# Design review: an antibody Fv against a Peptoniphilus helix-turn-helix protein

The starting design is an antibody Fv that sits across helices and adjoining loops of a DNA-binding helix-turn-helix protein from Peptoniphilus. All structures and binding effects described here are computed, and none is a laboratory measurement.

Target: MLKNNILEIRKKKGITQKQIANAVGTTPQFISKLELGISNPSLTKAFEISRFLECGVEELYSFEDDK

Starting design: VH: EVQLVQSGAEVKKPGASVKVSCKASGYNILYYYMHWVRQAPGQGLEWIGGISPYFNFIVYRRKFQGRVTMTADTSTSTVYMELSSLRSEDTAVYYCARKVRRRGLDVWGQGTLVTVSS VL: DVQVTQSPSSLSASVGDRVTITCRSSQSLLFSKDKHYLSWYLHKPGKAPQLLIYEASNRASGVPDRFSGSGSGTDFTLTISSLQPEDFATYYCMQNLSFPLTFGQGTKVEIK

A model of the two together, with the target as the first chain:
Amino acid sequence: MLKNNILEIRKKKGITQKQIANAVGTTPQFISKLELGISNPSLTKAFEISRFLECGVEELYSFEDDK
Amino acid sequence: EVQLVQSGAEVKKPGASVKVSCKASGYNILYYYMHWVRQAPGQGLEWIGGISPYFNFIVYRRKFQGRVTMTADTSTSTVYMELSSLRSEDTAVYYCARKVRRRGLDVWGQGTLVTVSS
Amino acid sequence: DVQVTQSPSSLSASVGDRVTITCRSSQSLLFSKDKHYLSWYLHKPGKAPQLLIYEASNRASGVPDRFSGSGSGTDFTLTISSLQPEDFATYYCMQNLSFPLTFGQGTKVEIK
């Protein structure tokens, strides 16, 4: 199962949805949809967010085992 | 070789401003955070803020918010830090430093002494 | 804000001594698996600080083997296995997990 960790990571780093949106050229509403799992980012957007947050793409999105 | 070369020492009066430059060579400043750190006499290292030119993102330590401005000029590979409304306690050596993800501050400028005296 | 506190504030040692400096964070610096956002710096008067250790335990390029870092979560240690004349300096830990980035208060290592 693909898990979204954007909310967890940005809160650890003290970064707001607005700051991510401004950095990667989108809206805070889009970032919120990503965090809720309602939308998925393009590959380019995923890498831009990971670079902005200074983490790996595999840390933003990870697979979890089914249980 | 990555190098950061800072502008020379400055003497300022209280209430003035100072603008310190940090010229980078050996890499493209567009793609990395640049941070500023100072050390006042007899004190430890204190982070001031950082800038990412690629993301147009700037973050300041709260105590400096409103008095500090960081800018970057990618065409000259130079980052600037301006500190206004100077006080005697702003007397310090100011360093620029490049940050690479989890590696922390891996390359530092030589430092710029700013002396604020009445 | 994440605070980091060093111990001791200063110490006196002789060439050849084993030196241990600790750094404690107010919050866990673990990011993923075993990656910790904690770095160590060496600073001599009149010179720029120098990165020694990143991610708690990795030596930066060109840093001698006598420097090692360890620890996890909130508790970290810098060890100098055999102190050399050039190692008399002030050492700082820094957390780089979250803004504001914060340094420990420093540990001055002086010649006995």
């Amino acid at each position: 199962m693909l898990k979204n960790n954007i909310l967890e990571i940005r809160k650890k780093k003290g970064i707001t949805q607005k700051q991510i949106a401004n950095a990667v050229g989108t809206t805070p509403q889009f970032i919120s949809k990503l965090e809720l799992g309602i939308s998925n980012p393009s590959l380019t957007k995923a890498f831009e967010i990971s670079r902005f947050l200074e983490c790996g793409v595999e840390e933003l999105y990870s697979f979890e085992d089914d249980k | 070789e990555v190098q950061l070369v800072q502008s020379g020492a400055e003497v300022k009066k209280p209430g003035a401003s100072v603008k310190v430059s940090c010229k980078a060579s050996g890499y493209n400043i567009l793609y990395y955070y640049m941070h500023w750190v100072r050390q006042a006499p007899g004190q430890g290292l204190e982070w001031i803020g950082g800038i990412s030119p690629y993301f147009n993102f700037i973050v300041y330590r709260r105590k400096f918010q409103g008095r500090v401005t960081m800018t970057a000029d990618t065409s000259t590979s130079t980052v600037y830090m301006e500190l206004s409304s100077l006080r005697s306690e702003d007397t310090a050596v100011y360093y620029c430093a490049r940050k690479v993800r989890r590696r922390g501050l891996d390359v530092w400028g030589q430092g710029t002494l700013v002396t604020v005296s009445s | 804000d994440v605070q980091v506190t060093q111990s001791p504030s200063s110490l006196s040692a002789s060439v050849g001594d084993r030196v241990t400096i600790t750094c404690r964070s107010s919050q866990s610096l673990l990011f993923s698996k075993d990656k910790h956002y904690l770095s160590w710096y060496l600073h001599k008067p009149g010179k720029a600080p120098q990165l020694l250790i990143y991610e708690a335990s990795n030596r930066a390029s060109g840093v001698p083997d006598r420097f090692s870092g360890s620890g996890s979560g909130t508790d970290f240690t810098l060890t100098i296995s055999s102190l050399q004349p050039e190692d008399f300096a002030t050492y700082y830990c820094m957390q780089n997990l979250s803004f504001p980035l914060t340094f420990g208060q420093g540990t001055k290592v002086e010649i006995k």

Binder residues carry H: for the heavy chain or L: for the light chain, and target residues have no prefix. Numbering runs sequentially along each chain.

In CDR-H2, H:F55 rests against the helical residues A23, E48, R51 and F52, while H:F57 lies on Q19 and F52. From CDR-H1, H:Y33 hydrogen-bonds to the F52 backbone and leans on E54 in the following loop. CDR-H3 supplies positive charge: H:K99 pairs with E54, H:R102 pairs with E59, and H:R101 hydrogen-bonds to the C55 backbone.

In CDR-L1, L:F31 nestles among I9, K13, C55 and E59, with hydrogen bonds running from L:S32 to E59 and from L:Y37 to the E54 backbone. CDR-L3 meets K13 through L:S98 and the backbone of L:F99.

## Design 1: H:F55I, H:R102N and L:F31P

With H:F55I, H:R102N and L:F31P, predicted binding is far weaker than for the starting design. The model cannot place this variant reliably, so its contacts are unknown. The swaps remove aromatic packing from both chains and the charge facing E59, any of which could matter. The start remains the best design so far.

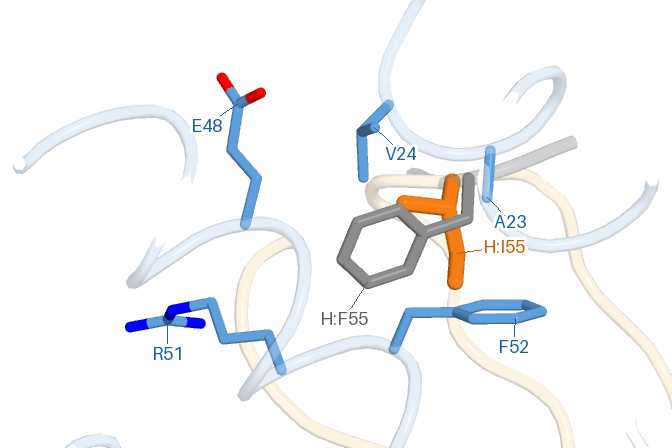
H:F55I is shown near A23, E48, R51 and F52, with the old side chain gray, the new one orange and target residues blue. Dashes in these pictures mark polar contacts in a single prediction; some don't hold up in repeat predictions, and the text doesn't count them.

## Design 2: H:Y32H

H:Y32H leaves predicted binding about the same. Neither tyrosine nor histidine keeps a lasting contact with the target from this CDR-H1 position, which probably explains the indifference. The swap is not kept.

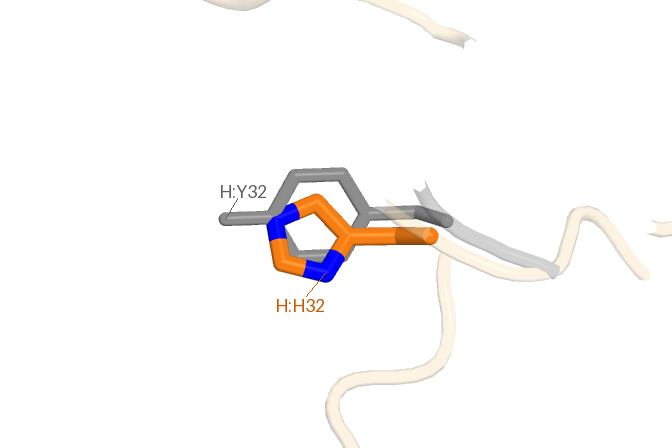
H:Y32H is shown with no target residue close enough to draw.

## Design 3: H:Y33V

H:Y33V is predicted to be harmful and is dropped. Valine lacks the reach and hydroxyl of tyrosine, so the hydrogen bond to the F52 backbone disappears and E54 is only grazed. H:F55 also leaves E48 and L:F31 leaves K13, suggesting that the tyrosine helps seat the wider interface.

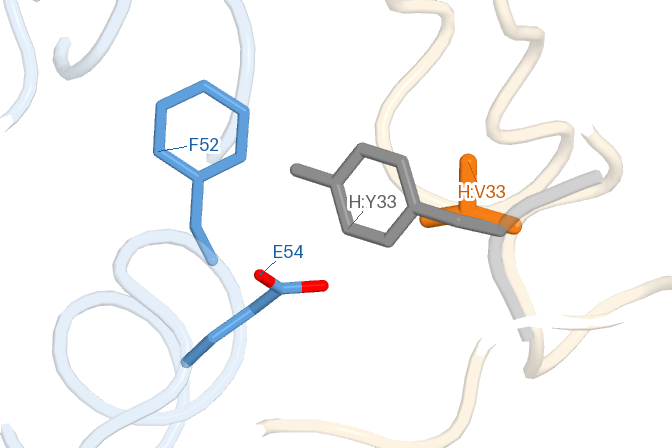
H:Y33V is shown beside F52 and E54.

## Design 4: L:Y37L

L:Y37L brings a predicted gain and becomes the best design so far. Leucine gives up the hydrogen bond to the E54 backbone and makes no stable contact of its own, so the local change does not explain the result.

Elsewhere, H:R102 picks up a hydrogen bond to that backbone, L:L97 meets K12 and L:F99 meets I15, while H:F55 leaves E48 and L:F31 leaves E59. The smaller side chain may let CDR-L3 settle closer to the target.

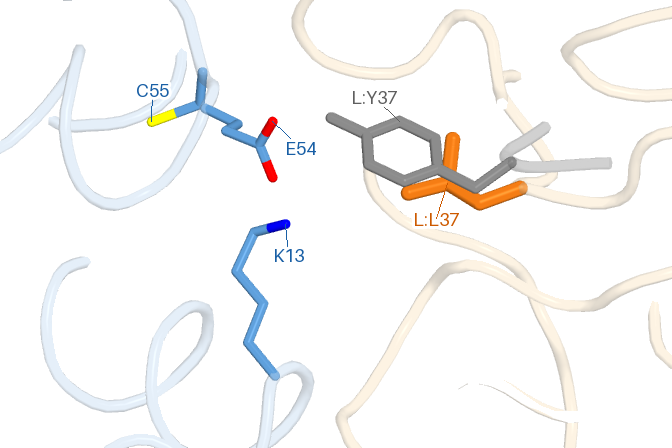
L:Y37L is shown with K13, E54 and C55.

## Design 5: H:I58R and L:F99Y

Adding H:I58R and L:F99Y makes predicted binding stronger, and both carry forward. The contacts offer no clear reason. Position H:58 has no persistent target partner before or after, and L:Y99 keeps the phenylalanine's packing against I15 and its backbone hydrogen bond with K13. Neither swap can be credited separately.

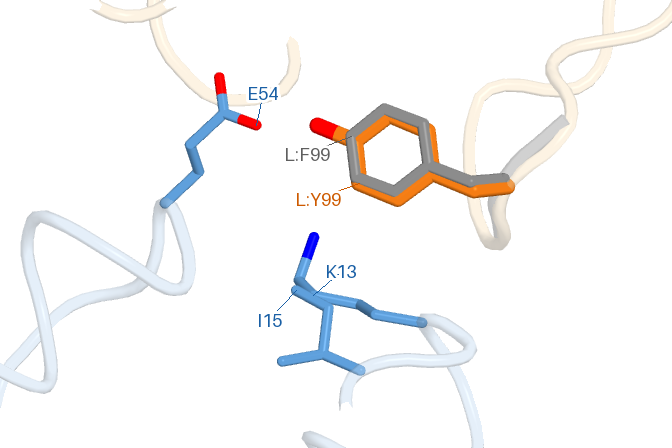
L:F99Y is shown with K13, I15 and E54.

## Design 6: H:F57Y and L:L97T

Together, H:F57Y and L:L97T produce a large predicted loss, leaving design 5 in place. H:Y57 holds on to F52 but loses Q19. Where leucine lies against K12, the shorter L:T97 only brushes K12 and K13, and L:Y99 comes away from I15.

New packing against E48 and E59 does not compensate. The added hydroxyl may fit poorly near Q19, the threonine may loosen CDR-L3, or both.

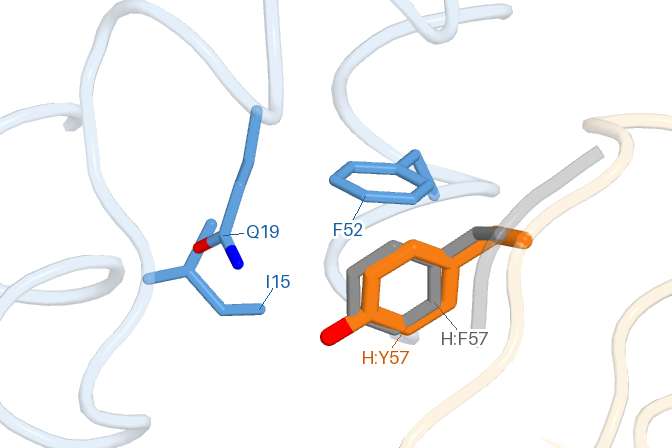
H:F57Y is shown near I15, Q19 and F52.

## Design 7: H:K99Q and L:K35Y

The design with H:K99Q and L:K35Y is predicted to bind worse and is set aside. Glutamine reduces the salt bridge with E54 to a neutral hydrogen bond, and L:F31 loses K13. Position L:35 only skims E59 with either residue. Both swaps remove positive charge near target glutamates, a plausible shared cause.

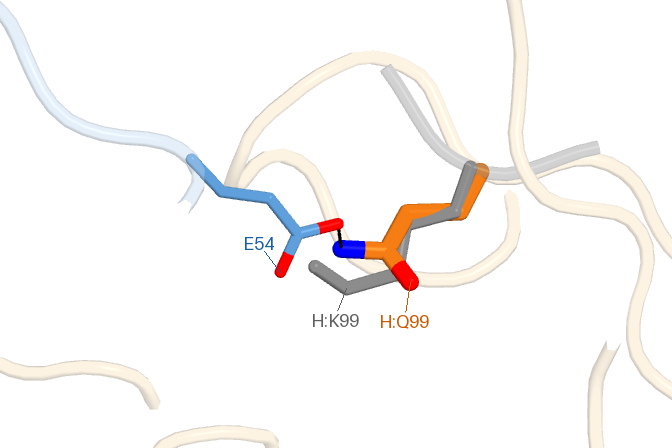
H:K99Q is shown beside E54.

## Design 8: H:F55Y and L:F31N

H:F55Y with L:F31N is far less likely to bind, by the model, and neither swap is kept. H:Y55 actually extends its contacts, reaching V24 and E48 and hydrogen-bonding to the backbones of E48 and F52.

L:N31, however, loses the packing on I9, K13 and C55 and a backbone hydrogen bond to K12, and scarcely reaches E59. A small polar side chain probably cannot replace the ring there, although a cost from H:F55Y cannot be excluded.

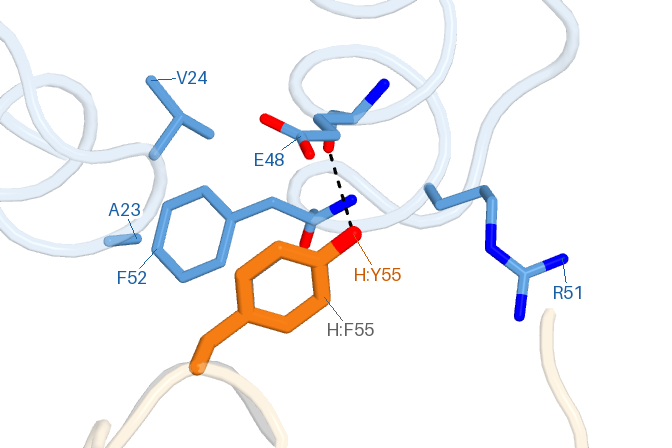
H:F55Y is shown among A23, V24, E48, R51 and F52.

## Design 9: H:R102T

H:R102T alone is predicted to be harmless but no help, so design 5 remains the best design so far. Threonine loses the salt bridge with E59 and makes only glancing contact with E54. Meanwhile L:K35 pairs with E59 and H:F55 regains E48, which may offset the loss.

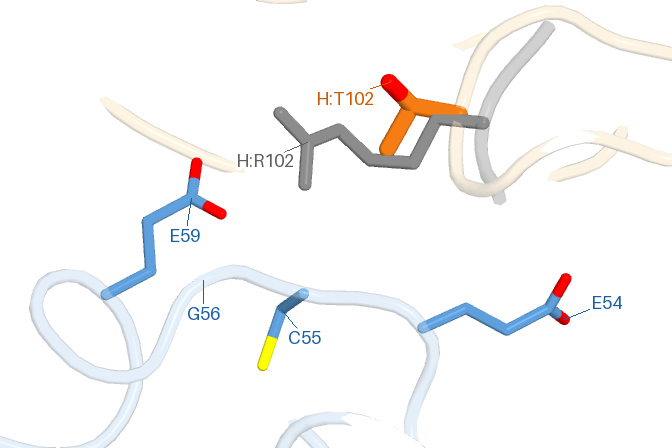
H:R102T is shown with E54, C55, G56 and E59.

## Design 10: H:Y31D, H:R102T and L:L101H

Combining H:Y31D, H:R102T and L:L101H gives stronger predicted binding, and this becomes the best design so far. H:D31 forms a salt bridge with R51, where tyrosine has no regular partner. R51 also gains a hydrogen bond from the H:L30 backbone and packing from H:Y54.

L:K35 again takes over E59 from H:R102, and position L:101 has no settled target contact either way. Since H:R102T alone is neutral, the network around R51 is the likeliest explanation, but L:L101H may contribute indirectly.

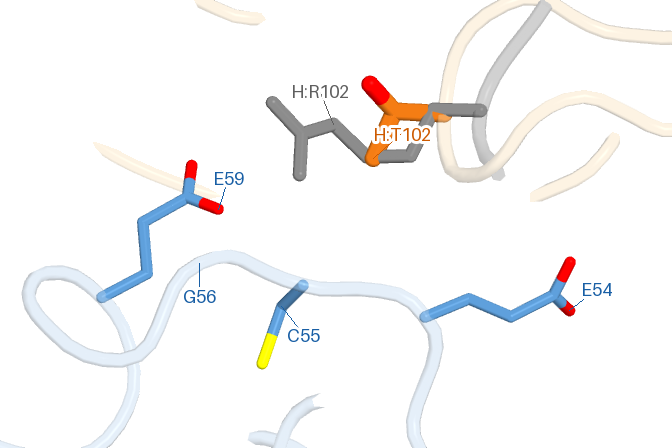
H:R102T is shown in this design near E54, C55, G56 and E59.

## Design 11: H:R101K, L:F31T and L:L97E

A predicted loss follows from H:R101K, L:F31T and L:L97E, so design 10 stands. H:K101 loses the hydrogen bond to the C55 backbone and most of its contact with E54. L:T31 merely grazes K12 and E59, and the L:K35 salt bridge breaks, while L:E97 still lies against K12. Losing the ring's broad packing is a likely cause, though it is not isolated.

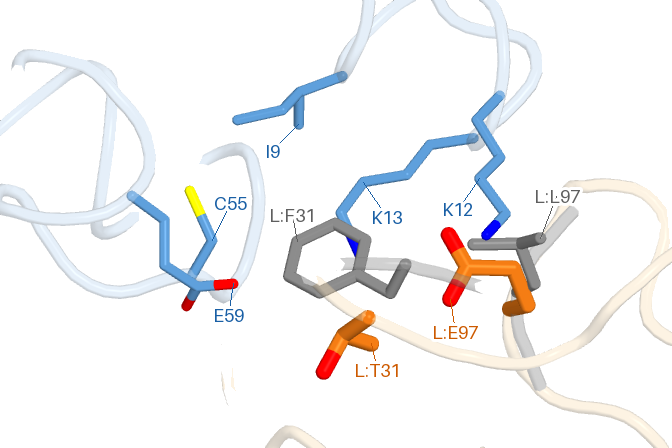
L:F31T and L:L97E are shown with I9, K12, K13, C55 and E59.

## Design 12: H:R101K, L:S32V and L:H36Y

Predicted binding is essentially unchanged by H:R101K, L:S32V and L:H36Y, and none is adopted. H:K101 again loses the bond to C55 but here stays against E54. L:V32 trades a hydrogen bond to E59 for packing on I9 and E59, and position L:36 remains without a stable contact.

Lysine thus seems tolerable at H:101 in this company, which points toward the light-chain swaps as the trouble in design 11.

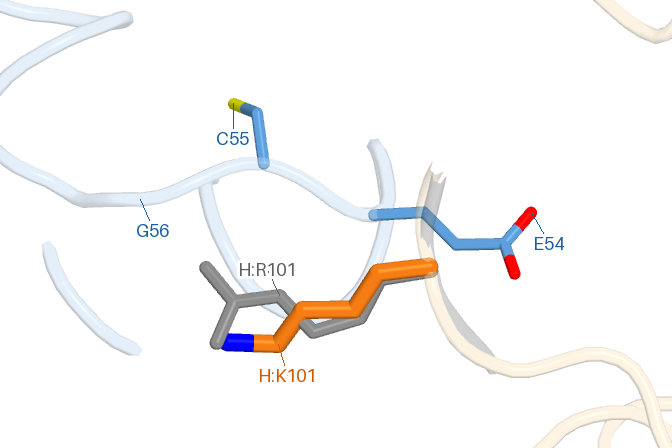
H:R101K is shown beside E54, C55 and G56.

## Design 13: H:D31Y, H:R101D and L:H36Y

With H:D31Y, H:R101D and L:H36Y, the Fv is predicted to bind worse, and design 10 stays. Restoring tyrosine removes the salt bridge to R51, along with the contacts that H:L30 and H:Y54 make there. H:D101 loses the C55 bond and hardly meets E54, whose like charge may repel it. Either change could account for the result, while L:Y36 again has no lasting partner.

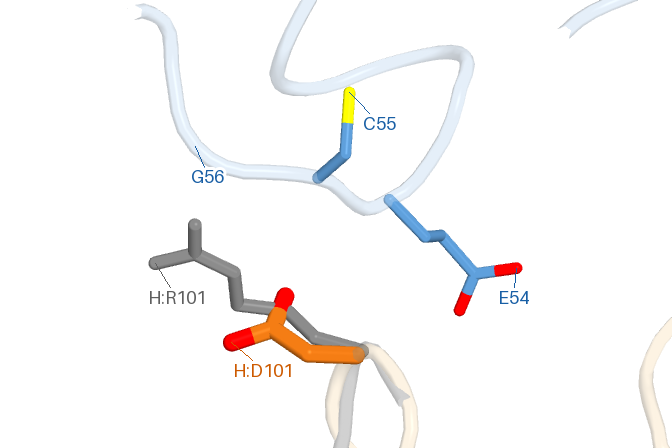
H:R101D is shown beside E54, C55 and G56.

## Design 14: H:Y54I, H:F57D and L:F31Y

H:Y54I, H:F57D and L:F31Y make predicted binding much weaker and are discarded. No dependable complex emerges, so only the old contacts offer clues. The swaps take a ring away from R51, put a charge where phenylalanine meets Q19 and F52, and add a hydroxyl to the ring beside I9 and C55.

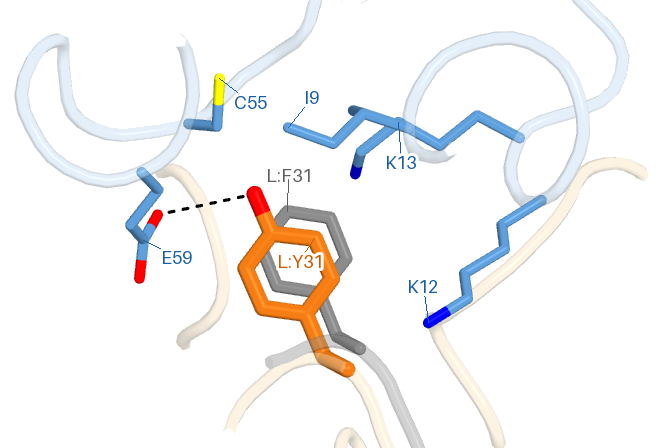
L:F31Y is shown with I9, K12, K13, C55 and E59.

## Design 15: H:D31W, H:F55L and L:F31P

The combination of H:D31W, H:F55L and L:F31P is predicted to be very harmful and is not kept. Its placement is too uncertain to read contacts from. Tryptophan cannot form the salt bridge with R51, and leucine offers less flat surface to F52. Proline removes the aromatic ring at L:31 and may distort CDR-L1.

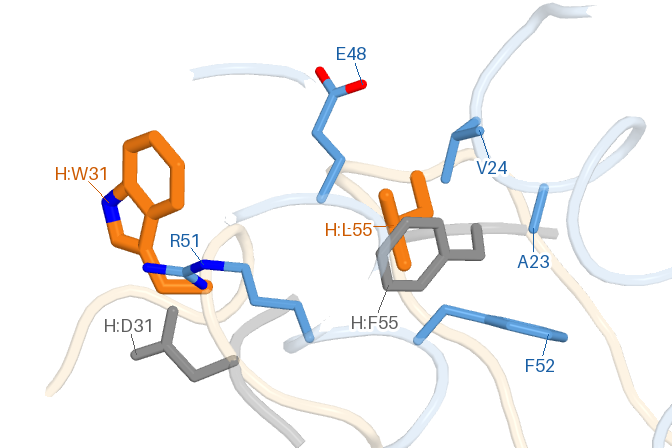
H:F55L and H:D31W are shown with A23, V24, E48, R51 and F52.

## The best design overall

Design 10 is the best of the series and is predicted to bind far better than the start. It carries H:Y31D, H:I58R, H:R102T, L:Y37L, L:F99Y and L:L101H, and its interface is modelled with confidence.

Final design: VH: EVQLVQSGAEVKKPGASVKVSCKASGYNILDYYMHWVRQAPGQGLEWIGGISPYFNFRVYRRKFQGRVTMTADTSTSTVYMELSSLRSEDTAVYYCARKVRTRGLDVWGQGTLVTVSS VL: DVQVTQSPSSLSASVGDRVTITCRSSQSLLFSKDKHLLSWYLHKPGKAPQLLIYEASNRASGVPDRFSGSGSGTDFTLTISSLQPEDFATYYCMQNLSYPHTFGQGTKVEIK

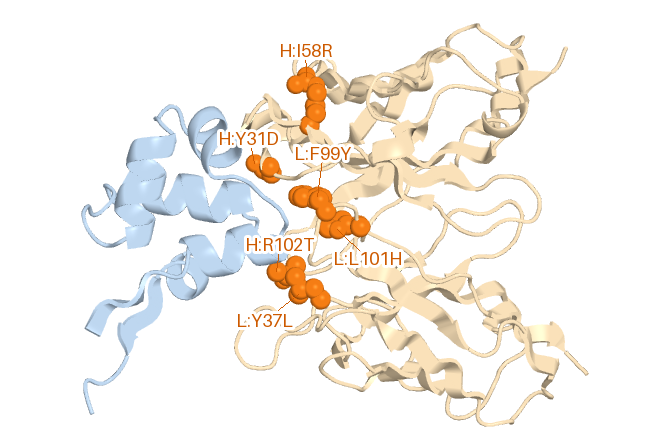
The whole final complex is shown with the target pale blue, the binder pale orange and side chains that differ from the start as orange spheres.

## What this target wants from a binder

The predictions favor aromatic packing from both chains: phenylalanines at H:55 and H:57 around F52, phenylalanine at L:31 against I9, K13 and C55, and tyrosine at H:33 to reach the F52 backbone. Every design that replaces one of these fares worse, even when phenylalanine becomes tyrosine. Only H:33 is tested alone, however, and H:55 never changes without L:31.

They also favor matching charges: aspartate at H:31 for R51, lysine at H:99 for E54, and arginine or possibly lysine at H:101. E59 can take its positive partner from either H:102 or L:35. In the light chain, leucine is preferred to tyrosine at L:37, and the best design has L:L97 on K12 and L:Y99 on I15.

The changes to avoid, by the model, are shrinking the central aromatic residues or making them more polar, removing the acidic partner of R51, and neutralizing H:99 or making H:101 acidic beside E54.